Student: The target is a bleomycin resistance protein from Bacteroidota, with this sequence: MLTAVNPKLPMRKAAITKRYYIEQLGFSLLSDYGKYLIFGKDEVEIHFFEFKDLDPHENYGQVYLRTDDIDGLYQSFLSSGVAIHPSAPLQTKPWGQREFSLLDPDYNLLTFGQAVV

The binder is an antibody Fv, which starts as: VH: DVQLQESGPSLVKPSQTLSLTCSVTGDSIADSRWSWIRKFPGNRLEYMGYVSDDDDTGYNPSLKSRISITRDTSKNQYYLDLNSVTTEDTATYYCANNEEGYWGQGTLVTVSA VL: DIVLTQSPATLSVTPGNSVSLSCRASQSILKVVHWYQQKSHESPRLLIKYSSRRMSGIPSRFRGRGRGTRFRLSINSVETEDFGMYFCQQRLEDPYTFGGGTKLEIK

Where does it sit?

Tutor: On a helix carrying target K18, R19, I22 and E23, a strand with L29, L30 and D32, and the loop from Y33 to K35. All structures and binding changes here are computed predictions, not observations. Binder residues are marked HC or LC, for heavy or light chain, and numbered sequentially along each; unmarked residues are the target's.

Student: HC E99 lies against S31, D32 and Y33 and hydrogen-bonds to the D32 backbone. Is HC E99L likely to make the binder stickier?

Tutor: No, it is predicted to be less sticky than the parent sequence, meaning the best design so far. No reliable pose emerges. Leucine's side chain cannot hydrogen-bond, which may matter here.

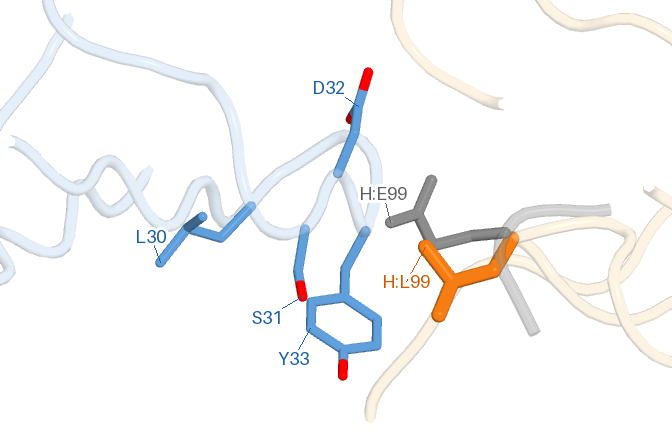
HC E99L near target L30 to Y33, with the old side chain gray, the new one orange and target residues blue. Only one of the repeated predictions is pictured each time, with dashes for its possible hydrogen bonds; only those that persist from model to model count as bonds in the text.

Student: LC L92 touches K18 and R19, and LC Y96 grazes K18 and D32. Is combining HC E99S, LC L92Q and LC Y96D deleterious to predicted binding?

Tutor: Yes, it is predicted to be deleterious. The pose is again uncertain, and no single substitution can be blamed.

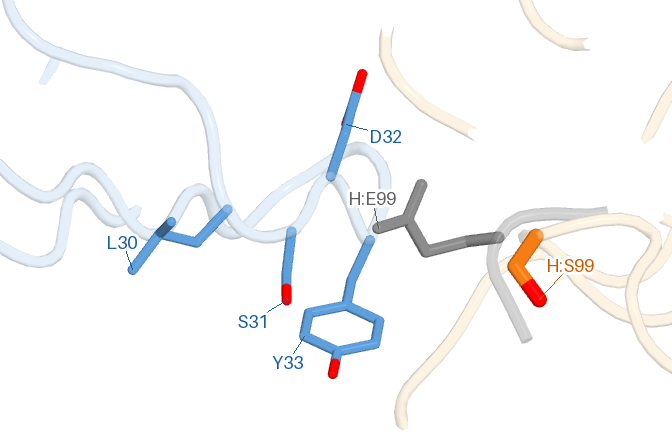
HC E99S near target L30 to Y33, overlaid on the parent's pose.

Student: LC E93 forms a salt bridge with R19. Are HC E99V, LC L92V and LC E93Q together predicted to strengthen or weaken binding?

Tutor: Predicted to weaken it, with no dependable pose. All three mutants lacking HC E99 fare worse, suggesting that glutamate helps seat the starting design, though only the first isolates it.

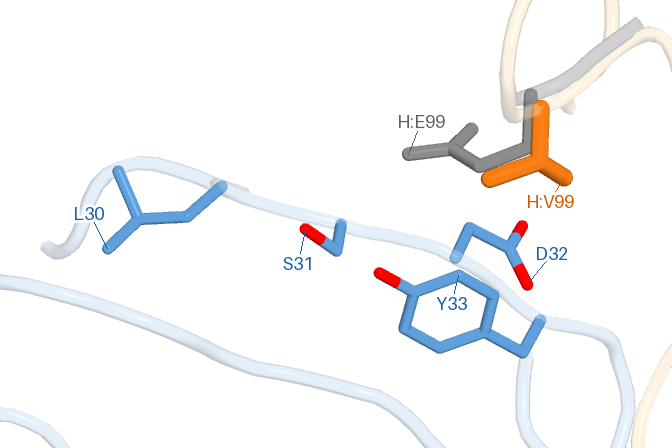
HC E99V near target L30 to Y33, overlaid on the parent's pose.

Student: LC Y50 and LC R53 rest on the strand, hydrogen-bonding to its backbone at D32 and at L29 and L30, respectively. Would a mutant with LC Y50Q and LC R53F be expected to bind weaker or stronger?

Tutor: Weaker, by the prediction. It has no trustworthy pose, but losing both the tyrosine ring and arginine's hydrogen-bond donors could loosen the hold on the strand.

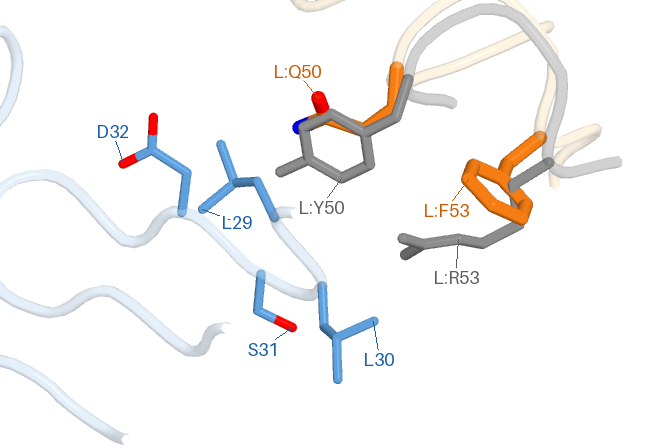
LC Y50Q and LC R53F beside target L29 to D32.

Student: HC S32 touches Y33, HC R33 touches G34, and LC L30 touches I22 and E23. Do HC S32D, HC R33Q and LC L30V together raise, lower or preserve predicted binding?

Tutor: They raise predicted binding, and all three are carried forward. The HC positions keep their partners, while LC V30 adds R19, which also hydrogen-bonds to the LC S28 backbone. The LC E93 salt bridge, LC Y50 hydrogen bond and HC E99 contact with Y33 disappear. A shorter side chain may let the LC loop settle against the helix, but the credit is shared.

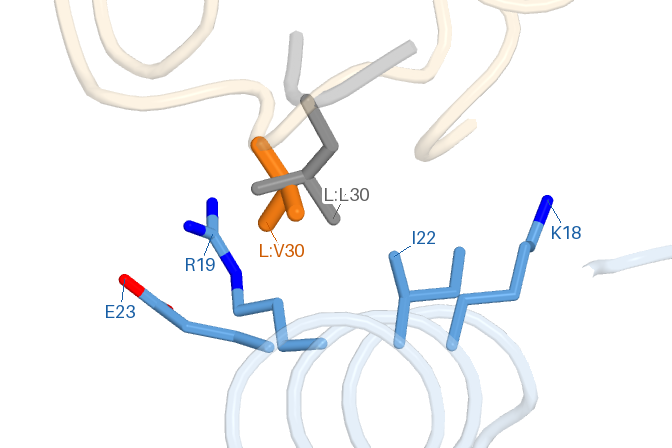
LC L30V beside target K18, R19, I22 and E23.

Student: LC V33 makes no lasting contact with the target. Is LC V33I likely to make the binder stickier?

Tutor: Yes, it is expected to be stickier, so it joins the parent sequence. Isoleucine stays off the target too, so contacts don't explain the gain; it may support the loop from within.

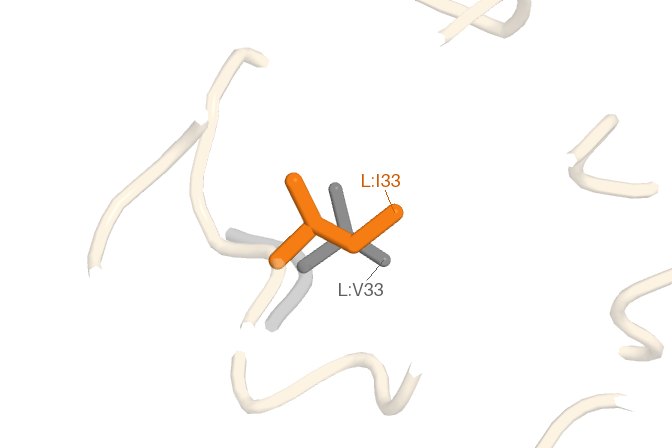
LC V33I, with no target residue close enough to draw.

Student: LC V32 only brushes I22 and L29. Is LC V32L deleterious?

Tutor: No, it is predicted to be advantageous, and it is kept. Leucine nestles against K18, I22 and L29, its extra reach probably filling a greasy gap between helix and strand. HC Q33 and HC E99 also pick up Y33, and LC L92 picks up A15.

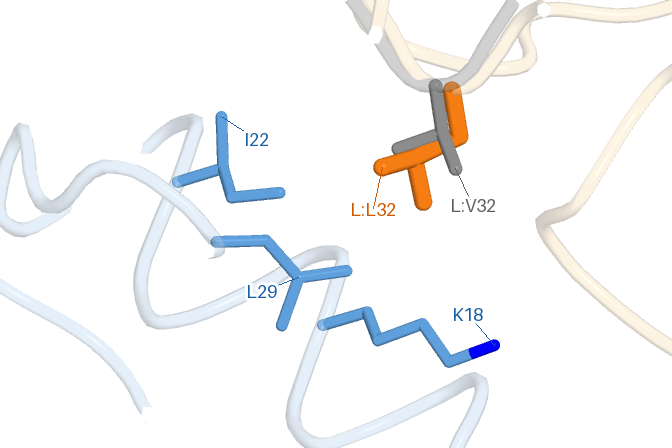
LC V32L beside target K18, I22 and L29.

Student: LC L92 now rests on A15, with its backbone hydrogen-bonded to K18. Is LC L92G predicted to strengthen or weaken binding?

Tutor: Predicted to weaken it greatly. Glycine hardly reaches either residue, and HC Q33 loses Y33. Removing the side chain probably costs packing and frees the backbone that holds K18.

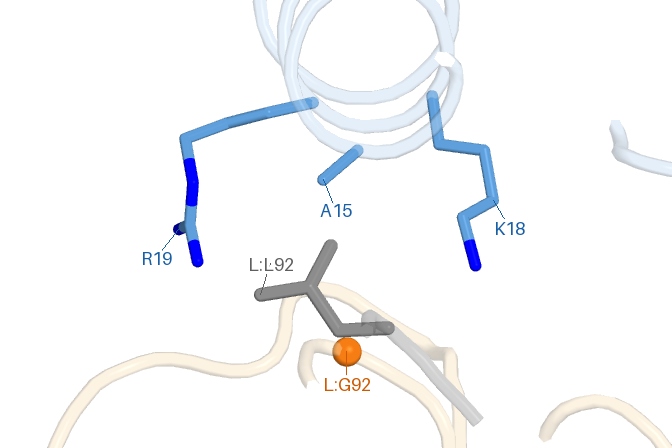
LC L92G beside target A15, K18 and R19.

Student: LC Y50 lies against L29. Would the LC Y50F mutant be predicted to bind weaker than the parent sequence, or stronger?

Tutor: Weaker, as modelled. Phenylalanine still meets L29, so contacts offer no explanation. The hydroxyl seems to matter even without a steady hydrogen bond to the target.

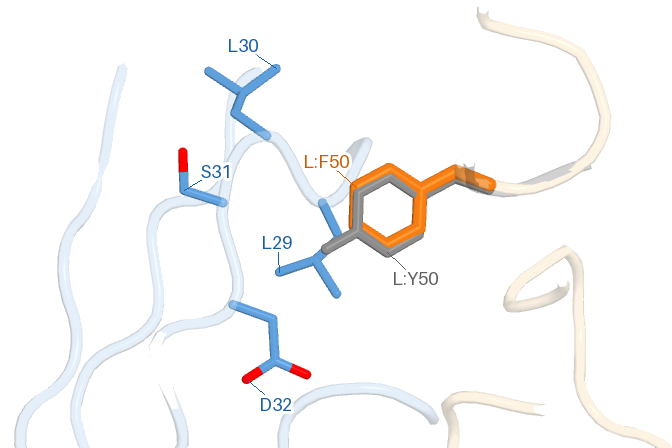
LC Y50F beside target L29 to D32.

Student: HC D31 has no persistent target contact. Does HC D31S raise, lower or preserve computed binding?

Tutor: It roughly preserves predicted binding, and the parent sequence stands. Serine makes no steady contact either, so this charge seems unimportant.

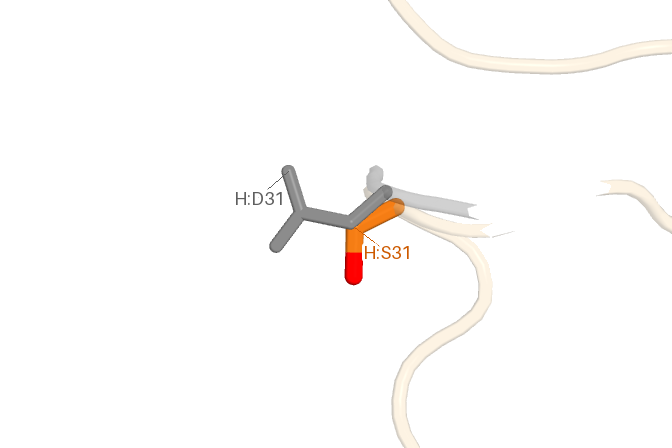
HC D31S, with no target residue close enough to draw.

Student: HC G101 also stays clear of the target. Is HC G101D likely to make the binder stickier?

Tutor: No, predicted binding is about unchanged, so it is not kept. Aspartate remains clear as well. Elsewhere, HC N98 bonds to the D32 backbone and LC L92 gains packing on K18, while HC Q33 and HC E99 leave Y33 and LC R53 loses its bond to L30. These shifts may cancel.

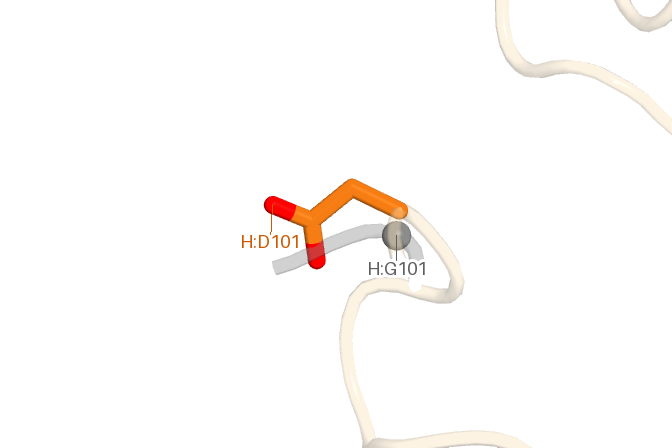
HC G101D, with no target residue close enough to draw.

Student: HC D53 touches K35 and hydrogen-bonds to it through its own backbone, while LC I29 has no steady contact. Is pairing HC D53V with LC I29V deleterious?

Tutor: No, the pair is predicted to be advantageous, and both are carried forward. HC V53 lies against Y33, and LC V29 stays off the target. HC Q33 trades G34 for hydrogen bonds to the side chain and backbone of D32, and HC Y50 takes up G34. HC D32 leaves Y33, and HC D56 no longer sits near the like-charged E50. Valine plausibly suits the aromatic ring, though neither substitution is tested alone.

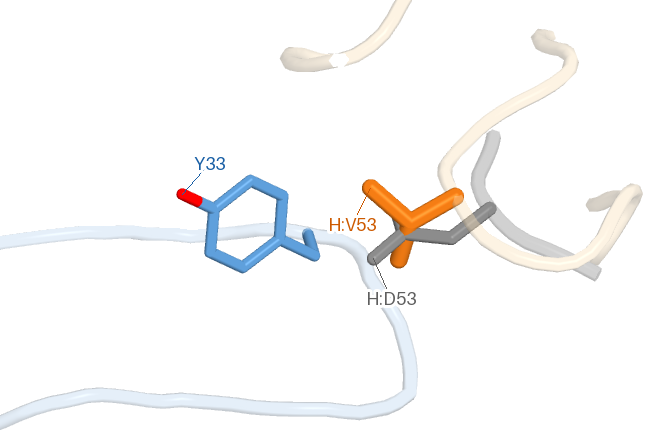
HC D53V beside target Y33, with the earlier binder overlaid on the mutant's pose.

Student: HC S52 hydrogen-bonds to the Y33 backbone, and HC D56 touches K35. Are HC S52I and HC D56E together predicted to strengthen or weaken binding?

Tutor: Predicted to weaken it. HC E56 gains a salt bridge to K35, and HC I52 meets G34 and K35. But serine's bond is gone, along with HC V53 on Y33, HC Y50 on G34 and the HC T57 backbone bond to K35. The added charge pair apparently cannot make up for that.

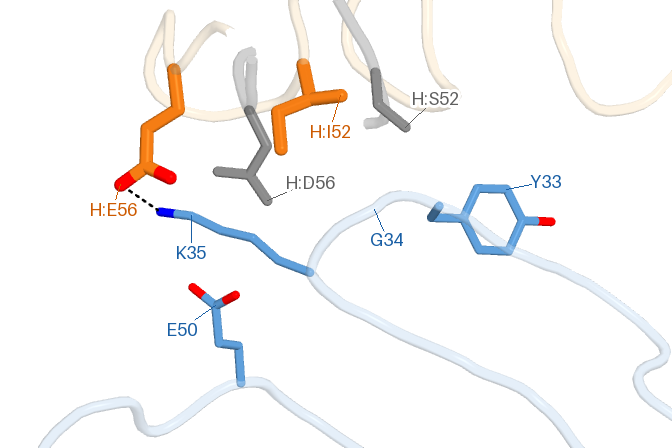
HC S52I and HC D56E near target Y33, G34, K35 and E50.

Student: LC M55 makes no regular contact with the target. Would the LC M55E mutant be expected to bind weaker or stronger?

Tutor: Weaker, according to the prediction. Glutamate makes no regular contact either, yet HC Q33 swaps its D32 bonds for one to the Y33 backbone, and HC V53 leaves Y33. The effect looks indirect, perhaps from a charge disturbing the antibody's own packing.

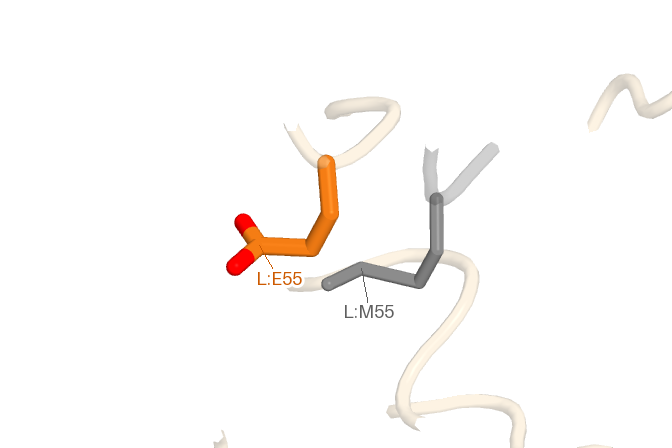
LC M55E, with no target residue close enough to draw.

Student: Back at HC S52, with its bond to the Y33 backbone, does HC S52D raise, lower or preserve modelled binding?

Tutor: It lowers predicted binding. Aspartate only skims Y33 to K35. HC D56 gains a salt bridge to K35, but HC Q33 loses D32 and Y33, and HC E99 comes close to the like-charged D32. Serine's small hydroxyl probably helps keep this region aligned.

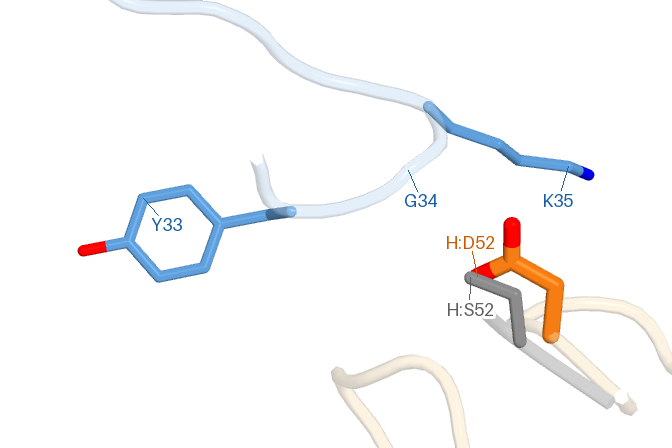
HC S52D near target Y33, G34 and K35, with the parent overlaid on the mutant's pose.

Student: LC Y96 lightly touches K18, D32 and G34. Is LC Y96S, combined with HC S52Y, likely to make the binder stickier?

Tutor: No, it is expected to be less sticky. HC Y52 leans on Y33 and Y36 without serine's bond, and LC S96 has no steady contact. HC Q33 again loses its D32 bonds, and HC V53 loses Y33. Either substitution could contribute, but every replacement of HC S52 forfeits the same hydrogen bond.

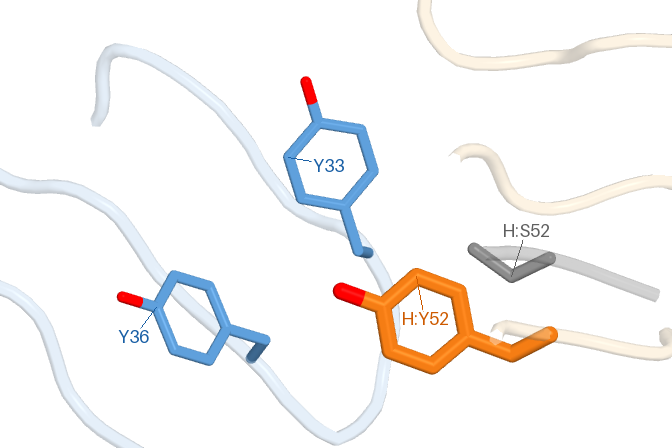
HC S52Y beside target Y33 and Y36.

Student: Which design comes out best?

Tutor: The one carrying HC S32D, R33Q and D53V with LC I29V, L30V, V32L and V33I. It is predicted to bind far better than the start, with moderate confidence in its interface.

Its sequence is: VH: DVQLQESGPSLVKPSQTLSLTCSVTGDSIADDQWSWIRKFPGNRLEYMGYVSVDDDTGYNPSLKSRISITRDTSKNQYYLDLNSVTTEDTATYYCANNEEGYWGQGTLVTVSA VL: DIVLTQSPATLSVTPGNSVSLSCRASQSVVKLIHWYQQKSHESPRLLIKYSSRRMSGIPSRFRGRGRGTRFRLSINSVETEDFGMYFCQQRLEDPYTFGGGTKLEIK

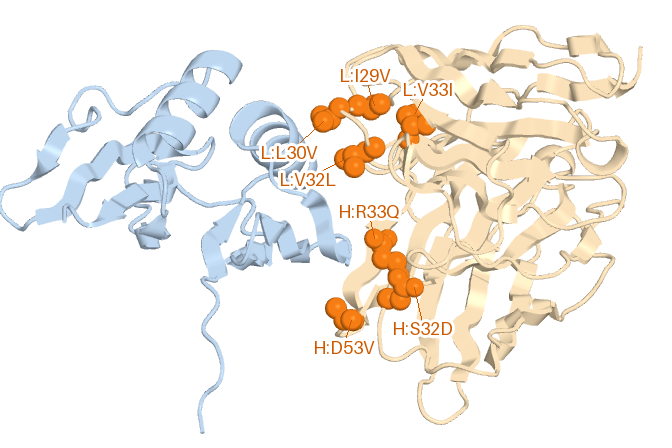
The final complex, with the target pale blue, the binder pale orange and side chains that differ from the start as orange spheres.

Student: So what does this target want from a binder?

Tutor: Along the helix, the predictions favor well-fitted aliphatic side chains: valine at LC 30 against R19, I22 and E23, leucine at LC 32 against K18 and I22, and leucine at LC 92 against A15 and K18. The backbones of LC S28, R91 and L92 add hydrogen bonds to R19 and K18. On the strand, they favor tyrosine at LC 50 over L29, with neutral amides at HC Q33 and N98 bonding to D32. At the loop, they favor a small hydroxyl at HC 52 for the Y33 backbone and valine at HC 53 against Y33, while HC Y50 covers G34 and HC D56 and T57 hold K35. Behind the interface, isoleucine is preferred at LC 33.

They argue against glycine at LC 92, phenylalanine at LC 50, glutamate at LC 55, and bulk or charge at HC 52. Replacing HC E99 is disfavored in the starting design, although it has no steady contact in the final one. A salt bridge to K35 does not appear worth pursuing at the cost of the hydrogen bonds and packing around D32 and Y33.